Engineer: A loop glutamate sits beside a hydrophobic patch on our target, an ABC transporter ATP-binding protein from Desulfurellales. The binder is a nanobody, numbered sequentially along its chain.

Target: MILSASNIKKSFKSGKSETLVLNNINFNVEEGQMVAIMGVSGSGKSTLLHILGLLDEPDSGDVYFSGEKINFTDKKNLALLRNANIGFVFQFYSLINELSVLENVLLPTMINGIIKIDYAKELLLRVGINQEFFNKRSYNLSGGEKQRVAIARALINNPKVIITDEPTSNIDENNAKLLMSLLRDLQQSFNTTVVISTHSNKIARFCDTTYFLSEGVLTNEDNS

Starting binder: QVQLVESGGGLVQAGGSLRLSCAASGNFDELKIMGWYRQTPGSQRELVATIVLSDDLSAGNTNYVDSVKGRFTISGDNAKNTVYLQMSSLKPEDTAVYYCNLELVPYDTGLRTHYWGQGTQVTVSS

Here is the predicted structure of the unmutated complex.
């Protein structure tokens, strides 16, 4: 298993109450799989993806990456591990408006100091961004184009895993289908592992396996 | 604790100049974006200018609101976590509270956090 999680619990406090968002989650994904986590808004999908992406610490339980247990208290080592092994695609792109398209794609290379300008341009062309856009600011792009840039950024360090949180929910259906086809082609070409959150059955059908998150519980079957 | 120390505001006649500065305390491993926003009573806080503080990225990637282009210049010193706003050809409509902002952006995710100064008053008299 390239990524696994055991007995994950996560709660959030709201005033005097506490809401259990993830209740004893067990998750495994093998290298080279493309898997979907389906659920309604508020089911805990983003919370689970943030833990699997090493962005947030669980209240209890363990995360394993390539068979090694993650130490969430060693923040510097955690950031290095994340930077080398995990790419991110978020619902709202997380592109930096002050940076060019090319600079956004290069951003993850700044941690290790190995700047990959030619590779970044190659990735941008591969995701369908013409070179006329490389030096332009990202705010001039469509939502579909922004996600294509975000995918190129996610790939720049040749990650073993890509975590995608609702990657198509702000994109029209035709462009969402094209983006998912692109993501599948890239997953196969790079032999990367992709974990996708979505509320759409149409998006989940692009994946090899679908898991369902309902009321903090993850299953292989739709229990709703 | 991140603290932002602003200076340089005040009263100036129309056509005049002011220079704002802001220094952020702390050591940061993230990408730093610093700048100013301004607010008049009854309005939302609006972007004035921002700059990327980096030795490795293109020189001084900046962003300006259209109303200040050609009149305001933002610059920075990455080593000192400091940003400067040179305001020239000031107009009465530039009168506002100017807030320093620091945005920390992790290189791997682009998920960012904002920190705000307490604001400095700029008043442009006719």
């Amino acid at each position: 298993m390239i990524l696994s999680a055991s007995n994950i619990k996560k709660s959030f406090k709201s005033g005097k109450s506490e809401t259990l968002v993830l209740n004893n989650i067990n998750f495994n994904v093998e290298e080279g799989q493309m898997v979907a986590i389906m659920g309604v808004s508020g089911s805990g999908k983003s919370t689970l993806l943030h833990i699997l992406g090493l962005l947030d610490e669980p209240d209890s339980g363990d995360v394993y990456f390539s068979g090694e247990k993650i130490n969430f208290t060693d923040k510097k080592n955690l950031a290095l591990l994340r930077n080398a092994n995990i790419g991110f695609v978020f619902q709202f792109y997380s592109l930096i408006n002050e940076l060019s398209v090319l600079e956004n794609v290069l951003l993850p290379t700044m941690i290790n100091g190995i700047i990959k300008i030619d590779y970044a341009k190659e990735l941008l062309l591969r995701v369908g961004i013409n070179q006329e856009f490389f030096n332009k600011r990202s705010y001039n792009l469509s939502g579909g184009e922004k996600q294509r840039v975000a995918i190129a950024r996610a790939l720049i360090n040749n990650p073993k895993v890509i975590i995608t949180d609702e990657p198509t929910s702000n994109i029209d259906e035709n462009n969402a289908k094209l983006l998912m086809s692109l993501l599948r082609d890239l997953q196969q070409s790079f032999n990367t592992t992709v974990v996708i959150s979505t509320h759409s059955n149409k998006i989940a059908r692009f994946c090899d396996t679908t898991y369902f998150l309902s009321e903090g519980v993850l299953t292989n079957e739709d229990n709703s | 604790q991140v603290q932002l120390v602003e200076s340089g505001g005040g009263l100036v006649q129309a056509g005049g100049s002011l220079r704002l500065s802001c220094a952020a305390s702390g050591n940061f491993d993230e990408l730093k974006i610093m700048g100013w926003y301004r607010q008049t009573p009854g309005s939302q806080r609006e972007l004035v200018a921002t700059i990327v503080l980096s030795d490795d990225l293109s020189a001084g990637n900046t962003n300006y609101v259209d109303s200040v282009k050609g009149r305001f210049t933002i610059s920075g010193d990455n080593a000192k976590n400091t940003v400067y706003l040179q305001m020239s050809s000031l107009k009465p409509e530039d009168t506002a509270v100017y807030y320093c902002n620091l945005e920390l952006v992790p290189y791997d995710t682009g998920l960012r956090t904002h920190y705000w100064g307490q604001g400095t008053q700029v008043t442009v008299s006719s």

Analyst: That is target Glu98, surrounded by binder Ile33, Thr50, Val52 and Asn61, while the CDR3 loop covers much of the patch. Every structure and binding outcome here is computed, not measured.

Engineer: The first candidate changes binder Leu31 to Ala and Leu111 to Ile. Leu31, in CDR1, grazes target Ile96, Leu99 and Leu107; Leu111, in CDR3, rests on target Phe90.

Analyst: The pair is predicted to impair binding severely. No reliable pose emerges, so contacts cannot explain why.

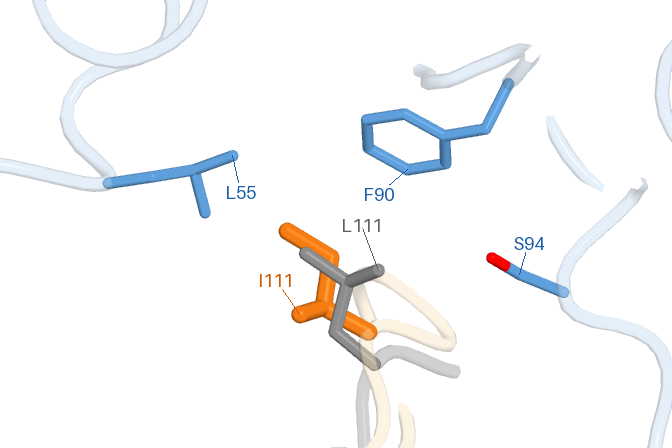
Binder Leu111 to Ile, with the old side chain gray, the new one orange, and target Leu55, Phe90 and Ser94 blue. Dashes in these pictures mark polar contacts in a single prediction; the text goes by what most predictions agree on, which may be fewer bonds.

Engineer: What about binder Leu31 to Val, Leu111 to Tyr and Arg112 to Lys? Arg112, in CDR3, hydrogen-bonds to the target's Leu95 backbone and touches its Ile96.

Analyst: Against the starting design, this is predicted to be very harmful. The binder cannot be placed confidently, and no single substitution can be blamed.

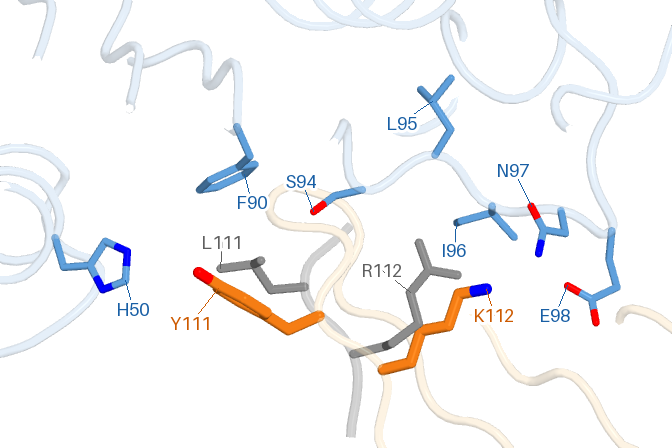
Binder Arg112 to Lys and Leu111 to Tyr, near target Phe90, Leu95 and Ile96.

Engineer: Suppose binder Arg112 goes to Asp, and Ile33, which lies against target Glu98 from CDR1, to Thr.

Analyst: That is predicted to impair binding. Thr33 still meets Glu98, but Asp112 has no lasting contact, and binder Asn61 loses its hydrogen bond to target Glu103. Another acid may be unwelcome near this acidic loop.

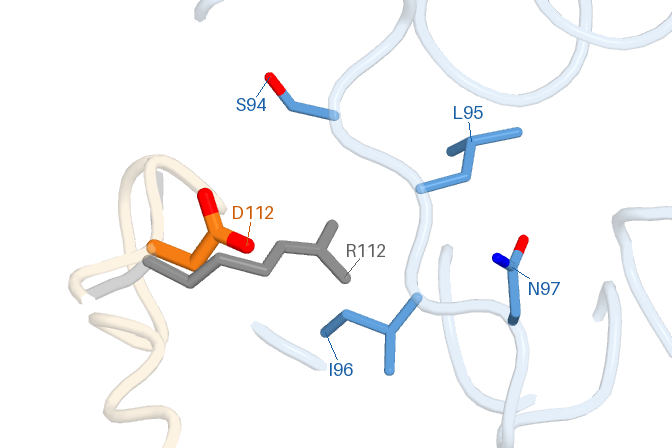
Binder Arg112 to Asp, beside target Ser94, Leu95, Ile96 and Asn97.

Engineer: And binder Ile33 to Arg alone, facing that same Glu98?

Analyst: It is predicted to be harmful, so the starting design stays. Arg33 does form a salt bridge with Glu98, but fitting a long, charged side chain here may cost more than the bridge returns.

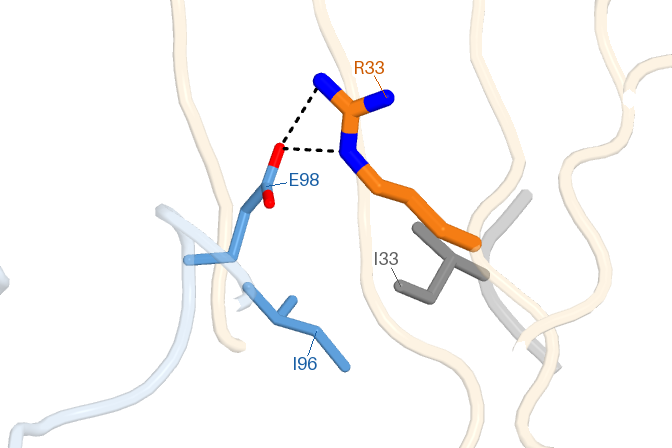
Binder Ile33 to Arg, with target Ile96 and Glu98.

Engineer: Next is binder Leu111 to Phe, at the contact with target Phe90.

Analyst: This is predicted to improve binding and becomes the best design so far. Phe111 lies against target His50 and Leu55 instead. Binder Tyr107 gains a backbone hydrogen bond to target Asn83, and binder Thr109 trades target Phe88 for Pro108 and Arg153. The ring seems to reseat CDR3.

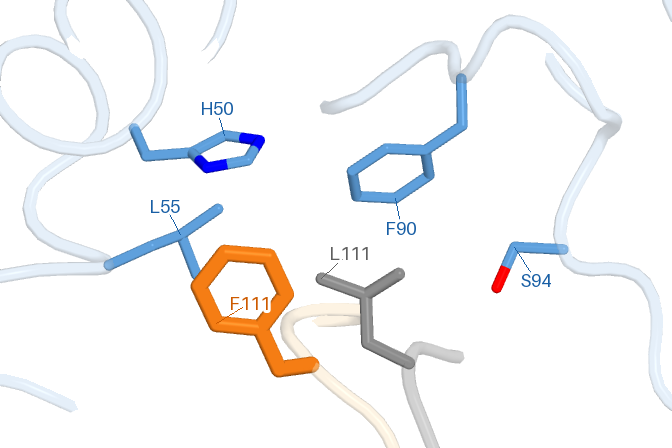
Binder Leu111 to Phe, among target His50, Leu55, Phe90 and Ser94.

Engineer: From there, take binder Glu103 to Arg, Pro106 to Ala and Phe111 back to Leu, all in CDR3. Glu103 sits near the like-charged target Glu98, and Pro106 brushes target Leu107.

Analyst: Together they are predicted to be helpful, and all carry forward. Arg103 forms a salt bridge with Glu98, Ala106 remains marginal, and Leu111 returns to target Phe90, although binder Leu57 loses its packing. Turning repulsion into attraction is the likeliest reason, but no candidate isolates it.

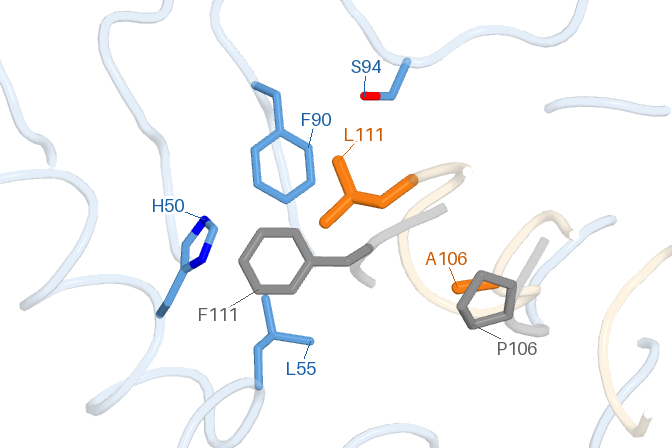
Binder Phe111 to Leu and Pro106 to Ala, with target His50, Leu55 and Phe90.

Engineer: Now binder Ile33 to Leu, Thr109 to Trp and Arg112 to Asn. Ile33 touches target Glu98, and Arg112 now only skims target Ser94 and Leu95. Thr109 nestles against target Leu55, Phe88 and Phe90, its backbone hydrogen-bonded to target Arg153.

Analyst: The combination is predicted to impair binding greatly. It yields no trustworthy pose; tryptophan may be too large for the threonine's niche, though the other substitutions could contribute.

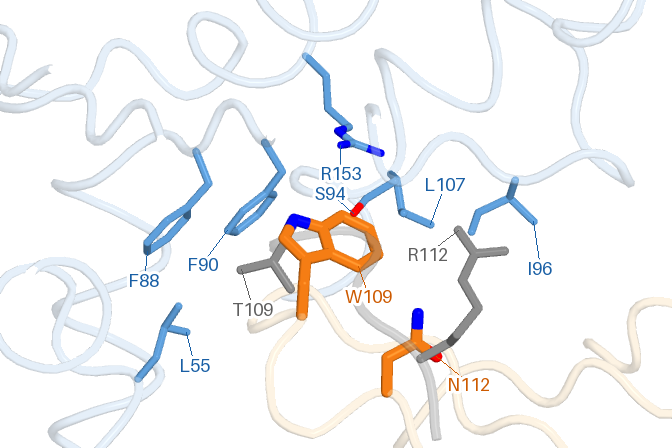
Binder Thr109 to Trp and Arg112 to Asn, laid onto the earlier design's pose, near target Leu55, Phe88, Phe90 and Arg153.

Engineer: How about binder Tyr107 to Trp, Asp108 to Val and Leu111 to Arg? Tyr107 covers target Leu107, Met110 and Ile111, Asp108 forms a salt bridge with target Arg82, and Leu111 meets target Phe90.

Analyst: These are predicted to be very harmful, with no dependable pose. Plausibly, removing the acid and putting a charge against a hydrophobic surface both hurt.

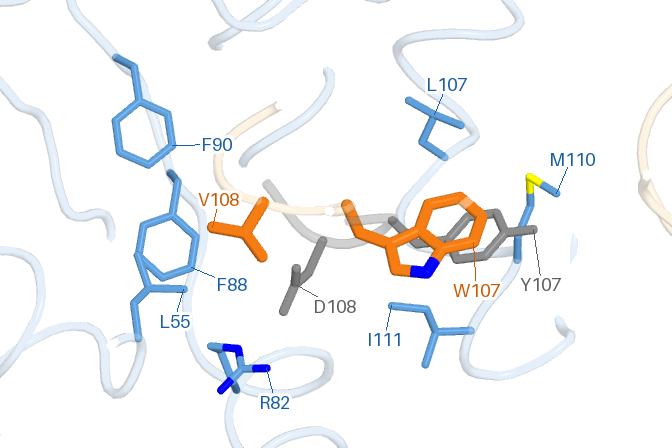
Binder Tyr107 to Trp and Asp108 to Val, with target Arg82, Leu107, Met110 and Ile111.

Engineer: In CDR2, binder Asp56 leans on target Met110. What does Asp56 to Arg do?

Analyst: It is predicted to be harmless but no real gain, so Asp56 stays. Arg56 keeps that contact and hydrogen-bonds to the Met110 backbone, while binder Leu57 regains packing. The added contacts do not explain the flat result.

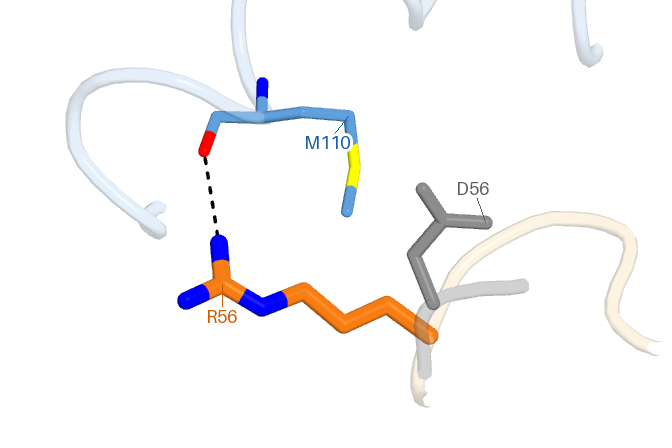
Binder Asp56 to Arg, beside target Met110.

Engineer: Also in CDR2, consider binder Asp55 to Glu and Ser58 to Val. Asp55 has no stable partner, and Ser58 hardly reaches target Leu99 and Glu103.

Analyst: This candidate is predicted to improve binding, making it the best design so far. Val58 settles against target Leu99, Glu103 and Met110, and binder Leu57 replaces Asp56 against that methionine. Since Glu55 remains unengaged, the valine's nonpolar packing is the probable cause, though it is not tested alone.

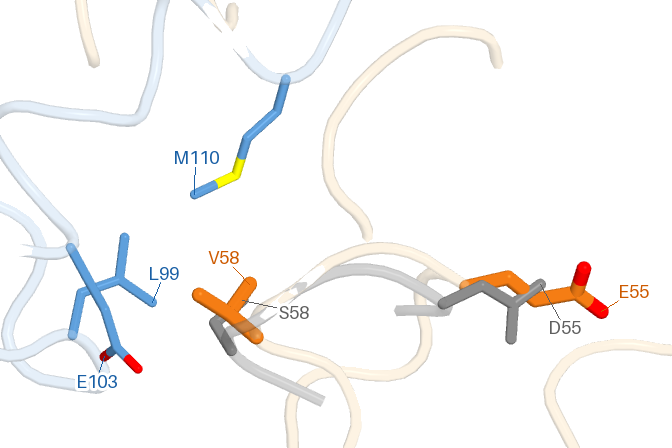
Binder Ser58 to Val and Asp55 to Glu, with target Leu99, Glu103 and Met110.

Engineer: Then take that Val58 to Trp, with binder Gly110 to Ile and Leu111 to Asn. Gly110, in CDR3, lightly touches target Ser94, Ile96, Leu107 and Arg153; Leu111 still sits on target Phe90.

Analyst: The set is predicted to be harmful. Trp58 additionally reaches target Leu106 and Leu107, and Ile110 packs more closely, but Asn111 scarcely meets Phe90, and binder Thr109 loses target Phe88 and Phe90. Losses at those rings may outweigh the gains.

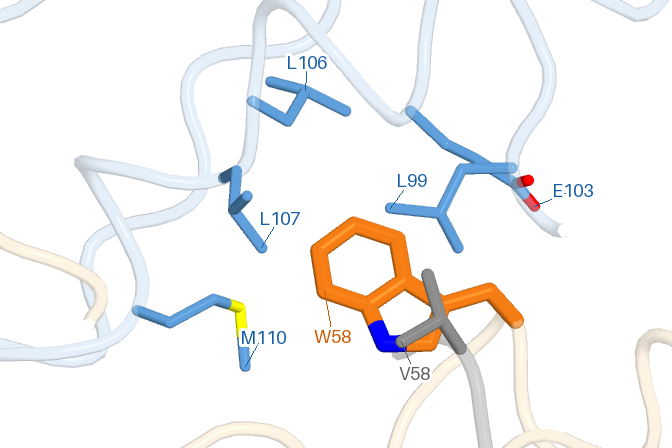
Binder Val58 to Trp, among target Leu99, Glu103, Leu106, Leu107 and Met110.

Engineer: What of binder Ile33 to Val, against target Glu98?

Analyst: Predicted binding is essentially unchanged, and Ile33 stays. Valine keeps the contact, suggesting that isoleucine's extra carbon matters little.

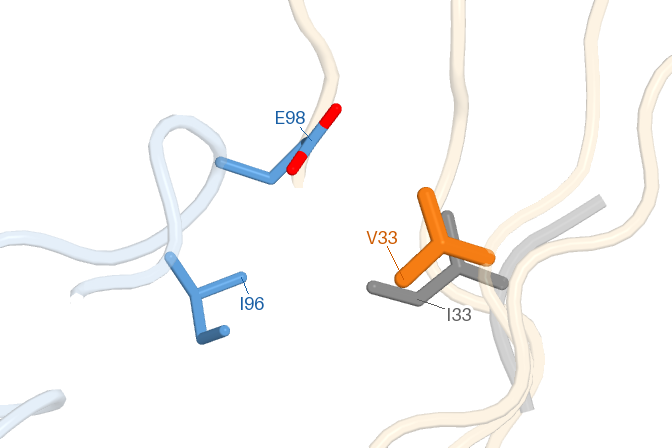
Binder Ile33 to Val, near target Ile96 and Glu98.

Engineer: Another candidate changes binder Asp56 to Leu, Val58 to Ser and Thr109 to Gly. Asp56 now just grazes target Met110, Val58 contacts target Leu99, Glu103 and Met110, and Thr109 occupies its niche by target Phe88.

Analyst: It is predicted to impair binding sharply. Leu56 engages Met110, but Ser58 gives up the valine's packing. Gly109 makes only a backbone hydrogen bond to target Ser94, and binder Leu111 leaves target Phe90. Stripping side-chain contacts from both loops probably explains it.

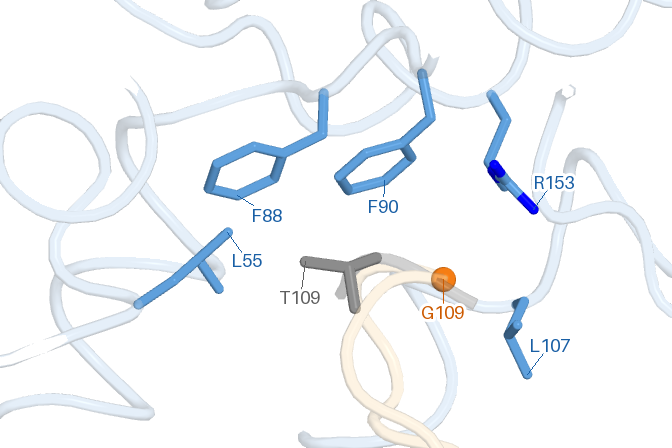
Binder Thr109 to Gly, with target Leu55, Phe88, Phe90 and Arg153.

Engineer: And binder Val52 to Tyr with Asp108 to Glu? Val52, in CDR2, flanks target Glu98, while Asp108 pairs with target Arg82.

Analyst: That is predicted to be very harmful. Glu108 keeps the salt bridge, and Tyr52 reaches target Leu99 and hydrogen-bonds to target Glu103. However, binder Val58 loses both those residues, and binder Thr50 loses its hydrogen bond to Glu98. The ring may crowd its neighbours, though the longer acid could share the blame.

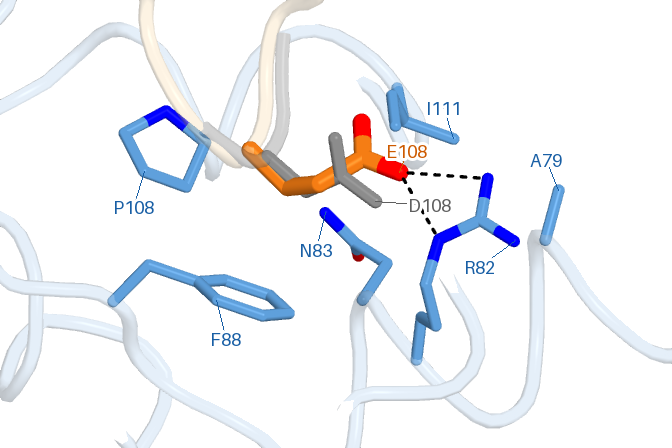
Binder Asp108 to Glu, near target Ala79, Arg82 and Asn83.

Engineer: Which design comes out best overall?

Analyst: The one carrying Asp55 to Glu, Ser58 to Val, Glu103 to Arg and Pro106 to Ala. It is predicted to bind far better than the start, with a confidently modelled interface.

Its sequence: QVQLVESGGGLVQAGGSLRLSCAASGNFDELKIMGWYRQTPGSQRELVATIVLSEDLVAGNTNYVDSVKGRFTISGDNAKNTVYLQMSSLKPEDTAVYYCNLRLVAYDTGLRTHYWGQGTQVTVSS

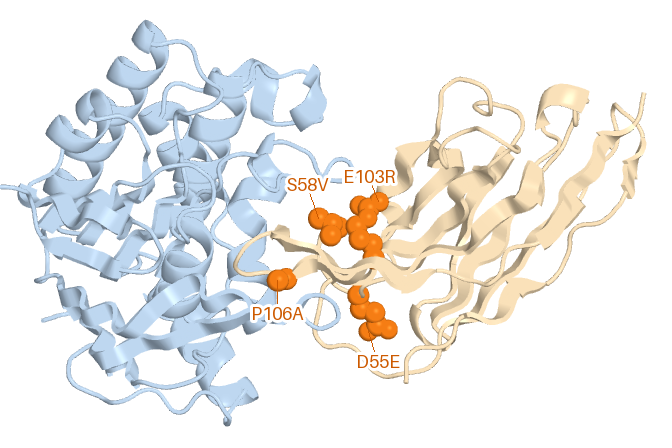
The final complex, with the target pale blue, the binder pale orange, and side chains that differ from the start as orange spheres.

Engineer: So what does this target want from a binder?

Analyst: The predictions favor surrounding target Glu98 with compact side chains at binder positions 33 and 52, hydrogen bonds from Thr50 and Asn61, and arginine at 103. In CDR2, they favor a modest hydrophobic residue at 58, against target Leu99 and Met110.

In CDR3, they favor Tyr107 over the target's hydrophobic helix, an acid at 108 for target Arg82, threonine at 109 by target Phe88 and Phe90, leucine or phenylalanine at 111, and Arg112 along the target's Leu95 backbone.

They disfavor arginine at binder position 33, despite its salt bridge. On the weaker evidence of combined substitutions, they also argue against large rings at 52 or 109, glycine at 109, polar residues at 111 and an acid at 112.